User: The target is the bacterial response regulator Rcp1: MARAVEPTLLIVEDSPEDLEATLRALARSGRDRRIAHCADGDEALDYLRRRGRYSKPDAAPRPALVLLDLNLPGTDGREVLTEIKADESLRTIPVVVLTTSADRGDVEACYRAGASGYVQKPVAHEDLVVRMRRTEEFWLDTVEPPTPEGVGAR
The starting nanobody, numbered sequentially along its chain: QVQLVESGGGLVQAGGSLRLACIASGRTSGISMMAWFRQAPGKEREFVAAILVSVGLAYYGESVKGRFTISRDNAKNTVYLQMNRLKPEDTAVYFCAADGFISIRIRADRLYDFWGQGTQVTVSS

The predicted pose of the binder on its target:
């Protein structure tokens, strides 16, 4: 049975220009997406752990997908990825890295840390549209999302 | 519960300027978008401008682009609409709207959860 609940996409991105480009690319799909946005790594961790401004009910719905830039102020995106995947309540959330870095070391380290994918931001906007359509169609429209795990004995 | 209160409306001659303010109160920490819509008598509500609160990205309706500027003051939970070179066709009730999420259909008024009561702007010839 299909459910009507729209999944939440969390975008973690400090650059207004890059956020706008990503939003424009997603808009080309014609689907309304429920999008939450965090501008740095500390805010992203507060969102995911429902701390600070996100501690109130309904302020931070669990994302079905995190699009994560590596180059973030404060807690860097590599640290955010590591913290997500080390947390038993969060590790099942798919994290796709979306970043300008083509550094082979970053690619290998992100996969070792548990990234679900690594997508380099392309130069041409039309390439970004294609990559975002493929990403959202797979993770938001195709896969069966995991049920949030309960917090067991810690 | 978010409450939105508009201010700064009034009567102005064509070519003049006004600055509207929208002050958000209540559970404001969850607001991701704020926008201005306007409605003239007998017309459908029209998108004017929107801003992504976290990063300051701004969007404008075609009829106001280049004349209006939306801006934010996060410390005051306030969004402003600076309206320059006003025309009689800008006469309308201006409404502030807000939502907890980013909608890629920013012009769709039905996707904004919170609304102010509106402020009248009248531009005389």
């Amino acid at each position: 049975m299909a459910r009507a609940v729209e999944p939440t996409l969390l975008i973690v991105e400090d650059s207004p220009e890059d956020l706008e480009a990503t939003l424009r690319a997603l808009a080309r799909s014609g689907r309304d997406r429920r999008i939450a946005h965090c501008a740095d790594g500390d805010e992203a961790l507060d969102y995911l752990r429902r701390r600070g401004r996100y501690s109130k009910p309904d302020a931070a719905p669990r994302p079905a997908l995190v699009l994560l830039d590596l180059n973030l102020p404060g807690t860097d995106g590599r640290e955010v990825l590591t913290e997500i995947k080390a947390d038993e309540s969060l590790r099942t959330i798919p994290v796709v890295v979306l970043t300008t870095s083509a550094d082979r070391g970053d690619v290998e380290a992100c996969y070792r840390a548990g990234a679900s994918g690594y997508v380099q931001k392309p130069v041409a906007h039309e390439d970004l549209v294609v990559r975002m359509r493929r990403t959202e169609e797979f993770w938001l429209d195709t896969v069966e999302p995991p049920t949030p795990e309960g917090v067991g004995a810690r | 519960q978010v409450q939105l209160v508009e201010s700064g409306g009034g009567l102005v001659q064509a070519g003049g300027s006004l600055r509207l303010a929208c002050i958000a109160s209540g559970r404001t920490s969850g607001i991701s978008m704020m926008a201005w819509f306007r409605q003239a008598p007998g017309k459908e509500r029209e998108f004017v401008a929107a801003i992504l609160v976290s990063v300051g990205l701004a969007y404008y309706g075609e009829s106001v682009k280049g004349r209006f500027t939306i801006s934010r003051d996060n410390a005051k939970n306030t969004v402003y609409l600076q309206m320059n070179r006003l025309k009689p066709e800008d006469t309308a009730v201006y409404f502030c709207a807000a939502d907890g999420f980013i909608s890629i259909r920013i012009r769709a008024d039905r996707l904004y959860d919170f609304w102010g009561q509106g402020t009248q702007v009248t531009v005389s010839s």

Model: Nothing here is measured; every structure and every effect on binding is a model's prediction.

User: For the first trial, do Y59L and F101I make this binder stickier to the target?

Model: No, it is predicted to be less sticky. In the parent sequence, CDR3's Phe101 lies against target Arg34, Ile35 and Pro61, while CDR2's Tyr59 only grazes Glu20 and Leu23. The variant cannot be placed reliably on the target. Losing the broad Phe101 ring may matter, but either mutation could be responsible, and neither is kept.

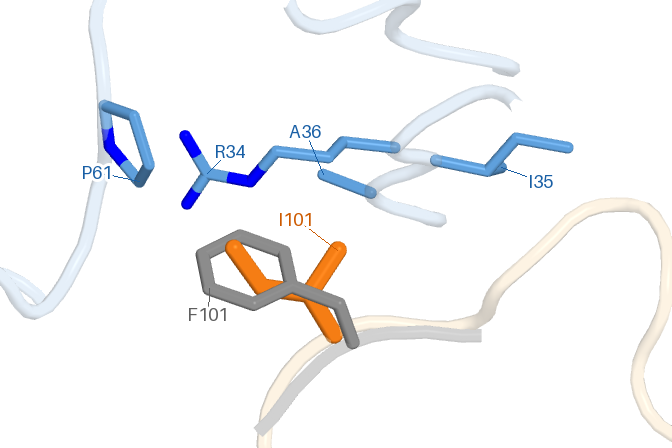
F101I beside target Arg34, Ile35, Ala36 and Pro61, with the old side chain gray, the new one orange and the target's residues blue. Each close-up shows one of several predicted models, with close polar atoms joined by dashes; only those that persist from model to model count as bonds in the text.

User: Evaluate how S29T with L57D compares with the parent sequence.

Model: It is predicted to underperform by a wide margin, so the parent stays. Ser29 in CDR1 hydrogen-bonds to target Arg53, and Leu57 in CDR2 rests on target Glu20. The variant has no dependable pose to inspect. Aspartate would put a negative charge beside that glutamate, a plausible liability, though threonine's extra methyl could also interfere.

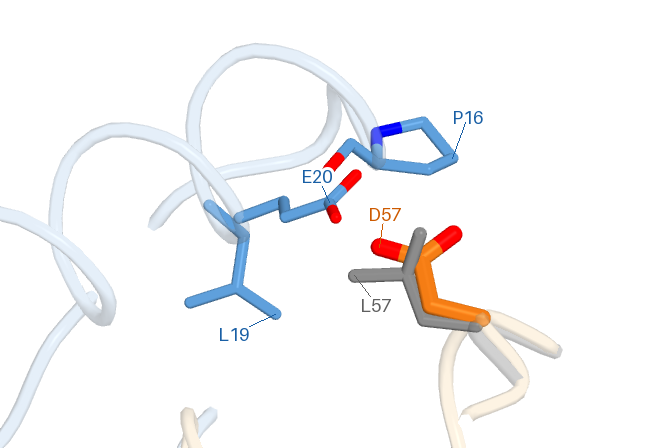
L57D, laid onto the earlier design's pose, near target Pro16, Leu19 and Glu20.

User: Explain whether the L57F, R105Y variant gains or loses affinity.

Model: It loses a great deal of predicted affinity and is dropped. Leu57's neighbour on the target is Glu20, while CDR3's Arg105 forms a salt bridge with target Asp32 and a hydrogen bond to the Gly30 backbone. Tyrosine cannot supply that charge, and either new ring might fit poorly, but the pose is too uncertain to tell.

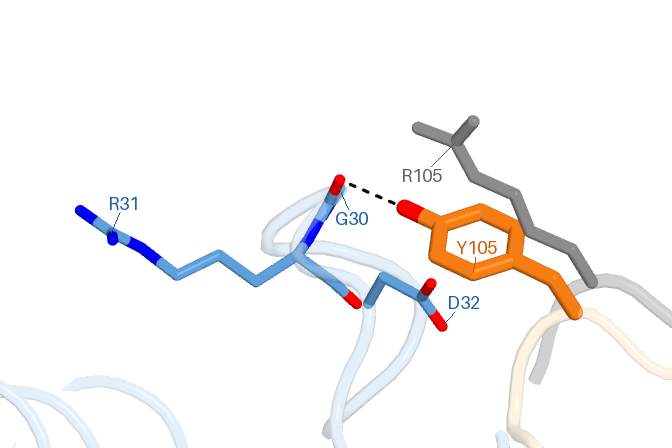
R105Y beside target Gly30, Arg31 and Asp32.

User: I'm thinking about V55F and I104T. Worth it?

Model: Probably, yes. A large gain in binding is predicted. Val55 in CDR2 touches only target Pro16 and Leu19; phenylalanine keeps those and reaches Asp14, Ser15, His37 and Ala39. In CDR3, Thr104 retains isoleucine's contacts with target Leu26 and Ala27, trades Ile35 for Arg33, and hydrogen-bonds to the backbone of Arg31 and Arg33.

The ring seems to cover unused surface, while threonine suits a spot where a helix meets a polar loop. Their shares cannot be separated, and both enter the parent sequence.

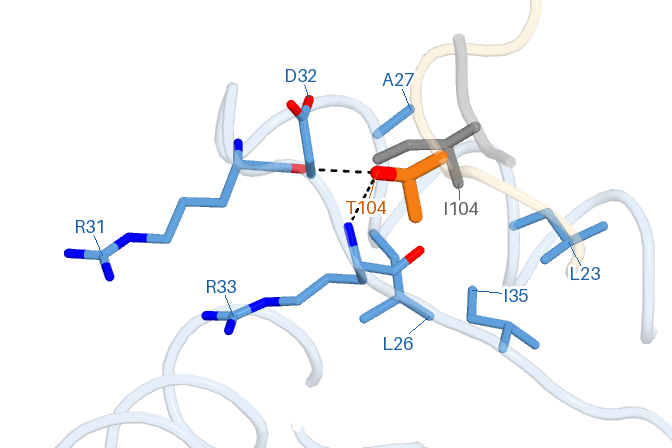
I104T among target Leu26, Ala27, Arg31, Arg33 and Ile35.

User: Up, down or flat: how does the S54K, G100F variant affect binding?

Model: Up, in the prediction. Ser54 in CDR2 hydrogen-bonds to target His37. The longer lysine bonds to that residue's backbone and reaches Glu43 for a salt bridge, although it also nears the positive Arg53. In CDR3, Gly100 has no lasting contact, whereas phenylalanine leans on target Asp58. Either addition could help, and both are carried forward.

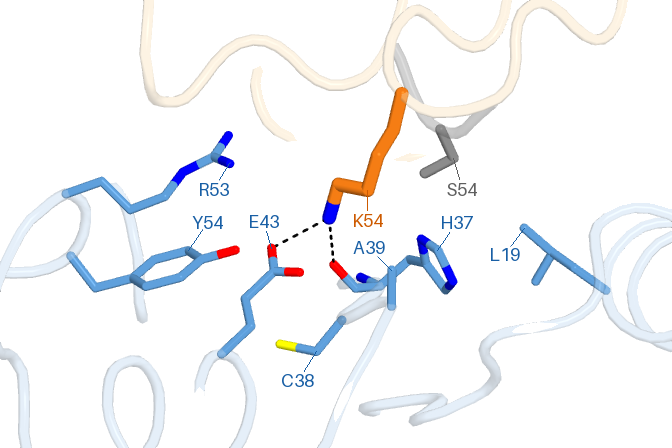
S54K near target His37, Glu43 and Arg53.

User: Do L57M, Y59V and R110K make the binder stickier?

Model: No, less sticky by prediction, so they are set aside. Leu57 touches target Pro16 and Glu20, while methionine shifts to Pro16 and Leu19. Val59 gives up tyrosine's faint contacts, and Lys110 in CDR3 fails to keep arginine's salt bridge to target Asp32. The binder's Phe55 also slips off Ser15. Several small losses may be adding up.

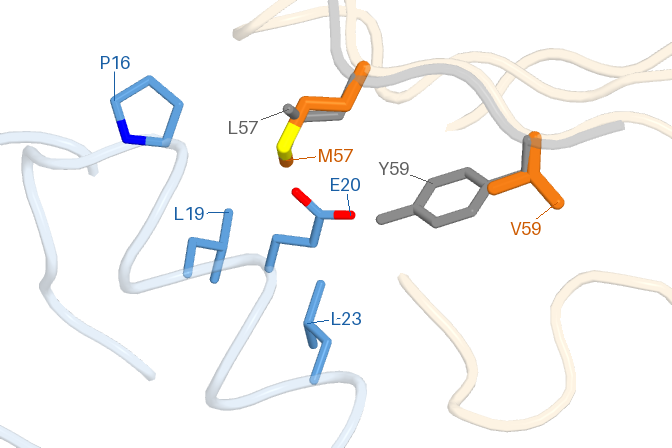
L57M and Y59V near target Pro16, Leu19, Glu20 and Leu23.

User: How do R27Y, F55H and T104L together compare with the parent sequence?

Model: They probably underperform it and are not kept. In CDR1, Tyr27 gains contacts with target Arg53 and Ala59 but lacks arginine's salt bridge to Asp58. His55 holds only Pro16 and His37 from phenylalanine's broad patch. Leu104 touches more nonpolar target surface, including Leu23 and Ile35, but loses threonine's hydrogen bonds to Arg31 and Arg33. The added packing apparently fails to repay these losses.

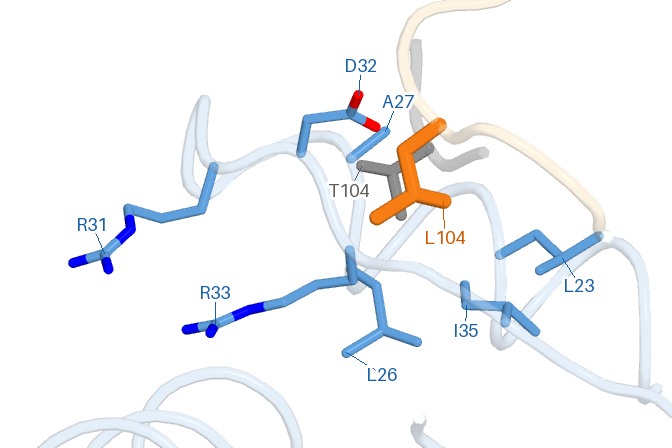
T104L among target Leu23, Leu26, Ala27, Arg31, Arg33 and Ile35.

User: Does the R105G, D113S variant gain or lose affinity?

Model: Neither; predicted affinity is roughly conserved, and the parent stays. Both CDR3 mutations remove salt bridges, from Arg105 to target Asp32 and from Asp113 to target Arg3. Glycine hardly reaches Asp32, and serine finds no steady partner. These pairs seem dispensable here, perhaps because water competes for exposed charges. Losing Arg105's charge may therefore not explain the earlier L57F, R105Y result.

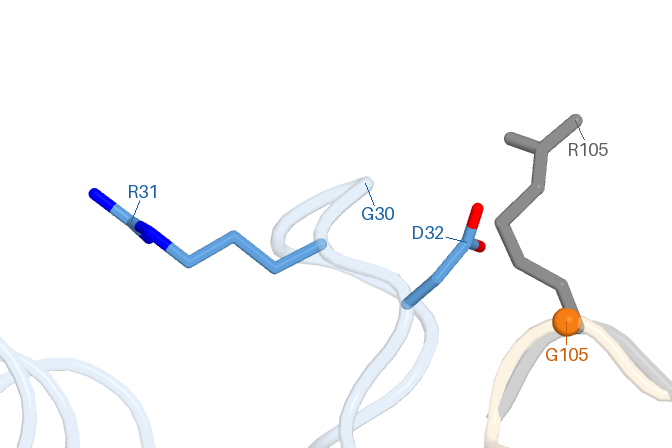
R105G beside target Gly30, Arg31 and Asp32.

User: What about S32Q, K54S and R110K? Worth it?

Model: Not for binding; little change is expected, so they are left out. Ser32 in CDR1 has no stable contact, while glutamine meets target Ala36 and bonds to the His37 backbone. Returning to Ser54 gives up the Glu43 salt bridge but retains a bond to His37, and Lys110 again loses Asp32. Gln32 may offset the losses, or those salt bridges may contribute little.

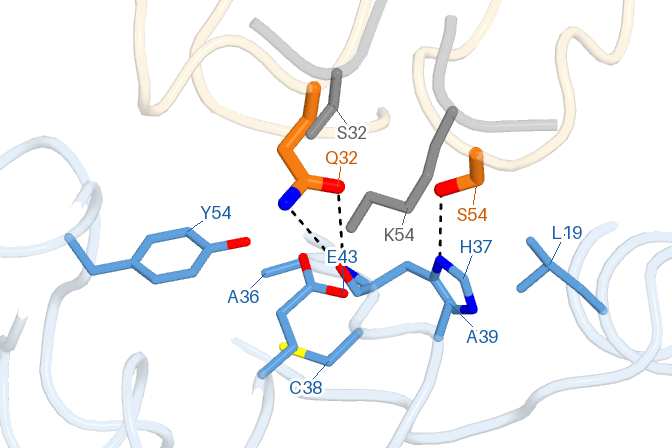
K54S and S32Q near target Ala36, His37 and Glu43.

User: Up, down or flat for G30K with F55Y?

Model: Sharply down, as modelled, and the pair is discarded. In CDR1, Lys30 adds contacts with target Arg53 and Ala59 that glycine lacks. Tyr55, however, loses phenylalanine's contacts with Asp14, Ser15 and Ala39, and the binder's Lys54 loses its bond to the His37 backbone. The added hydroxyl may unseat the ring, though placing lysine beside a positive arginine could also cost binding.

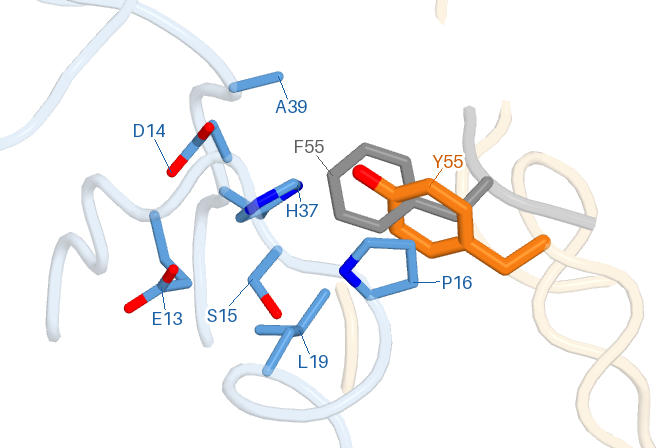
F55Y among target Asp14, Ser15, Pro16, Leu19, His37 and Ala39.

User: Does S29Q alone make the binder stickier?

Model: No, it is predicted to be about equally sticky. Ser29 now just brushes target Arg53, and the longer glutamine settles against it. That extra contact seems to be worth little, and the parent keeps serine.

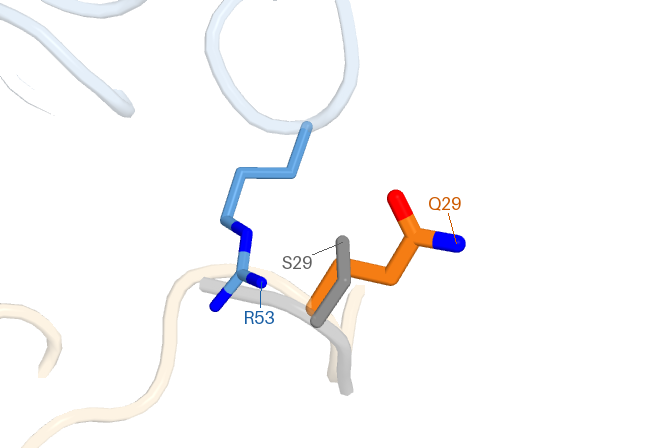
S29Q beside target Arg53.

User: Evaluate I102Y against the parent sequence.

Model: It is expected to underperform badly. Ile102 in CDR3 nestles against Leu23 on a target helix and Ile35 on a strand, and pairs its backbone with Ile35. Tyrosine preserves the backbone bond and the Ile35 contact, but leaves Leu23 for His37. As the only mutation, it accounts for the drop, probably because a long ring with a polar tip cannot fill this nonpolar site as compact isoleucine does. Ile102 stays.

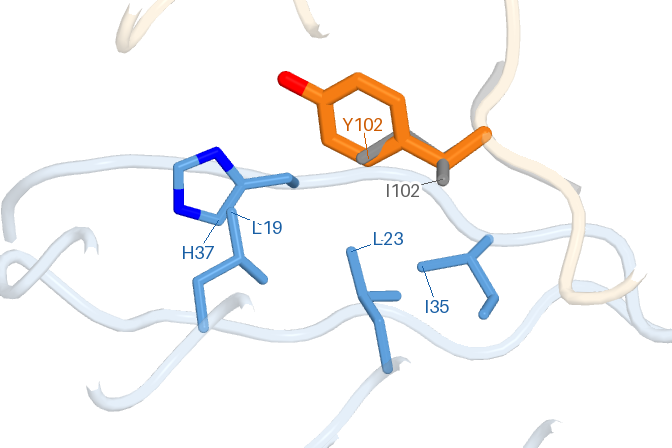
I102Y near target Leu23, Ile35 and His37.

User: Does the F100N, T104Y variant gain or lose affinity?

Model: It loses heavily in computed affinity and is not adopted. Asn100 gives up phenylalanine's contact with target Asp58. Tyr104 stays against Leu26 and Ala27, adds Ile35 and bonds to Glu136, but sacrifices threonine's bonds to the Arg31 and Arg33 backbone. As with leucine, a larger residue here may be a poor exchange for those bonds, although both trials include other mutations.

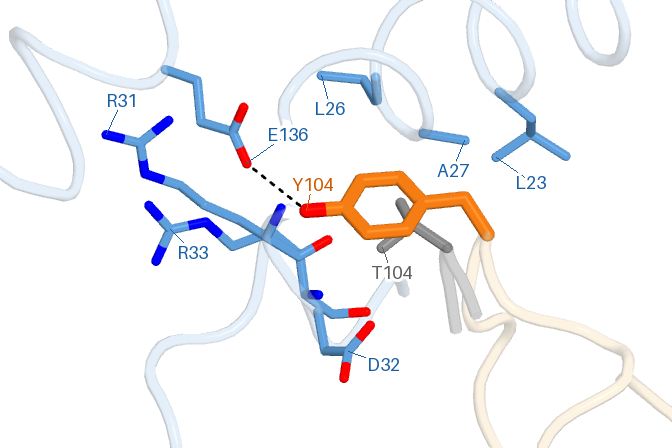
T104Y among target Leu26, Ala27, Arg31, Arg33 and Glu136.

User: I'm considering R27N, G30E and L52S. Worth it?

Model: Probably not; binding is predicted to fall, so the parent is unchanged. Asn27 hydrogen-bonds to target Lys56 but loses arginine's salt bridge to Asp58. Glu30 gains a contact with Ala59, at the possible cost of bringing negative charge toward Asp58. In CDR2, Ser52 loses leucine's light touch on target Leu23. The contacts do not single out a cause.

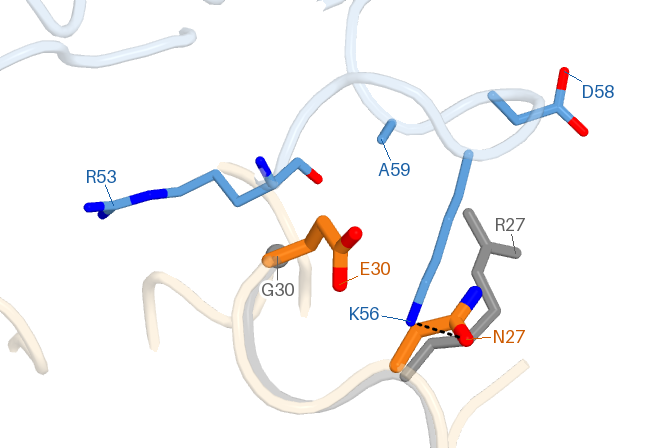
R27N and G30E near target Arg53, Lys56, Asp58 and Ala59.

User: Up, down or flat for L111R?

Model: Up, according to the prediction. Leu111 in CDR3 scarcely meets target Asp32, whereas arginine lies against it and forms salt bridges with both Asp32 and Glu6. The binder's Arg105 also regains its bond to the target's Gly30 backbone. This mutation earns the credit alone, probably because a long, positive side chain suits the two acids. It joins the parent sequence.

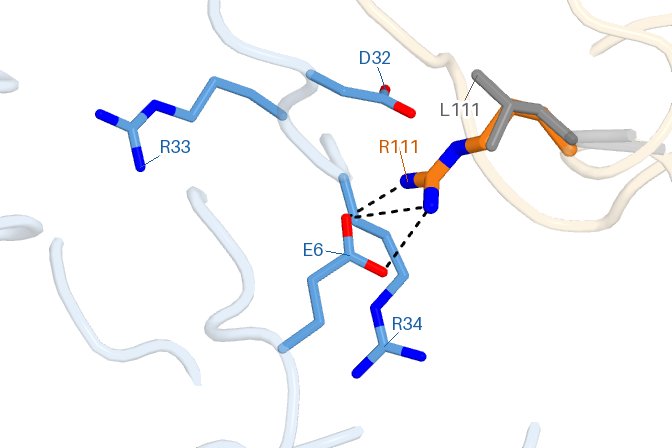
L111R near target Glu6 and Asp32.

User: Do F101L and R111L make the binder stickier?

Model: No, the prediction is less sticky, and neither is kept. Leu101 touches the same target residues as phenylalanine: Arg34, Ile35, Ala36 and Pro61. Leu111 surrenders the salt bridges to Glu6 and Asp32. Undoing the previous gain could explain the decline, so this says little about whether position 101 needs a ring.

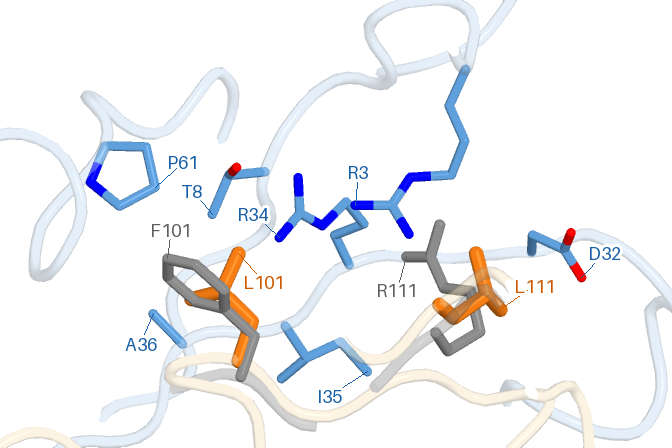
F101L and R111L near target Asp32, Arg34, Ile35, Ala36 and Pro61.

User: How does the G30N, S103Y, A108N variant compare with the parent sequence?

Model: It probably outperforms it. Unlike glycine, Asn30 bonds to the target's Arg53 backbone and touches Ala59, without adding charge. In CDR3, Tyr103 replaces serine's hydrogen bond to target Asp32 with packing against Asp32 and Arg34, while Asn108 just skims Asp32, where alanine has no steady contact. The backbones of binder Thr104 and Arg105 also gain bonds to Asp32, suggesting a better-seated loop. No mutation is isolated, and all three are carried forward.

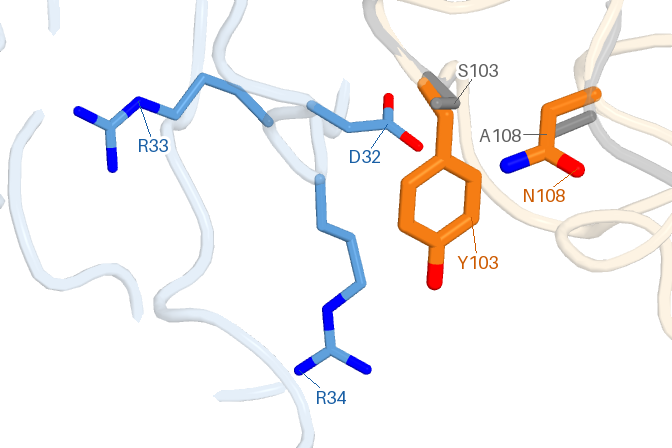
S103Y and A108N near target Asp32, Arg33 and Arg34.

User: Does the N30K, F55Y variant gain or lose affinity?

Model: It loses much of its predicted affinity, so the parent stands. Lys30 touches target Arg53, Tyr54 and Ala59 but lacks asparagine's bond to the Arg53 backbone. Tyr55 again lets go of Asp14, Ser15 and Ala39, and binder Lys54 again loses its His37 backbone bond. The repeated pattern casts suspicion on the hydroxyl, but Tyr55 never appears without Lys30.

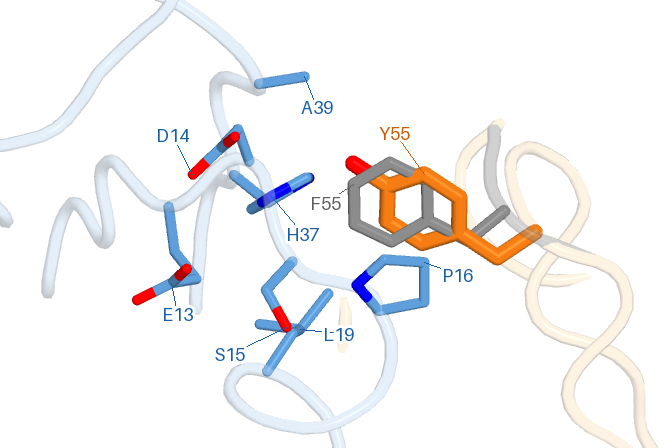
F55Y beside target Asp14, Ser15, Pro16, Leu19, His37 and Ala39.

User: Which design is best overall?

Model: The one carrying G30N, S54K, V55F, G100F, S103Y, I104T, A108N and L111R. Its modelled interface is confident, and it is predicted to bind far better than the start.

Its sequence is: QVQLVESGGGLVQAGGSLRLACIASGRTSNISMMAWFRQAPGKEREFVAAILVKFGLAYYGESVKGRFTISRDNAKNTVYLQMNRLKPEDTAVYFCAADFFIYTRIRNDRRYDFWGQGTQVTVSS

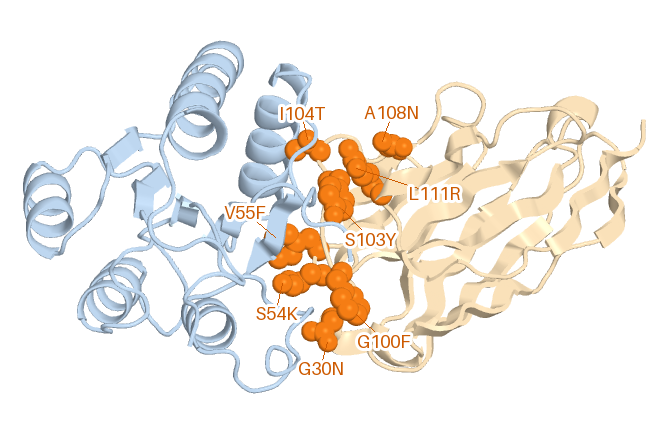
The whole final complex, with the target pale blue, the binder pale orange and the side chains that differ from the start as orange spheres.

User: What does this target want from a binder?

Model: The predictions favor a CDR3 that runs along the target's Ile35 strand and grips the loop around Asp32. The clearest evidence supports compact, nonpolar Ile102 against target Leu23 and Ile35, and positive Arg111 by Asp32, since both positions are tested alone.

Grouped mutations support Phe55 across the target's Pro16, Leu19 and His37 patch, and small, polar Thr104 bonding to the Arg31 and Arg33 backbone. The favored design also has rings at 100, 101 and 103, leucine at 57, and neutral Asn30 bonding to target Arg53. Its Arg27 and Lys54 pair with target Asp58 and Glu43, though these bridges, like Arg105's, can be lost in some combinations at little predicted cost.

The predictions argue most directly against tyrosine at 102. With less certainty, they disfavor polar rings at 55, larger side chains at 104, charged residues at 30 and an acid at 57 beside target Glu20.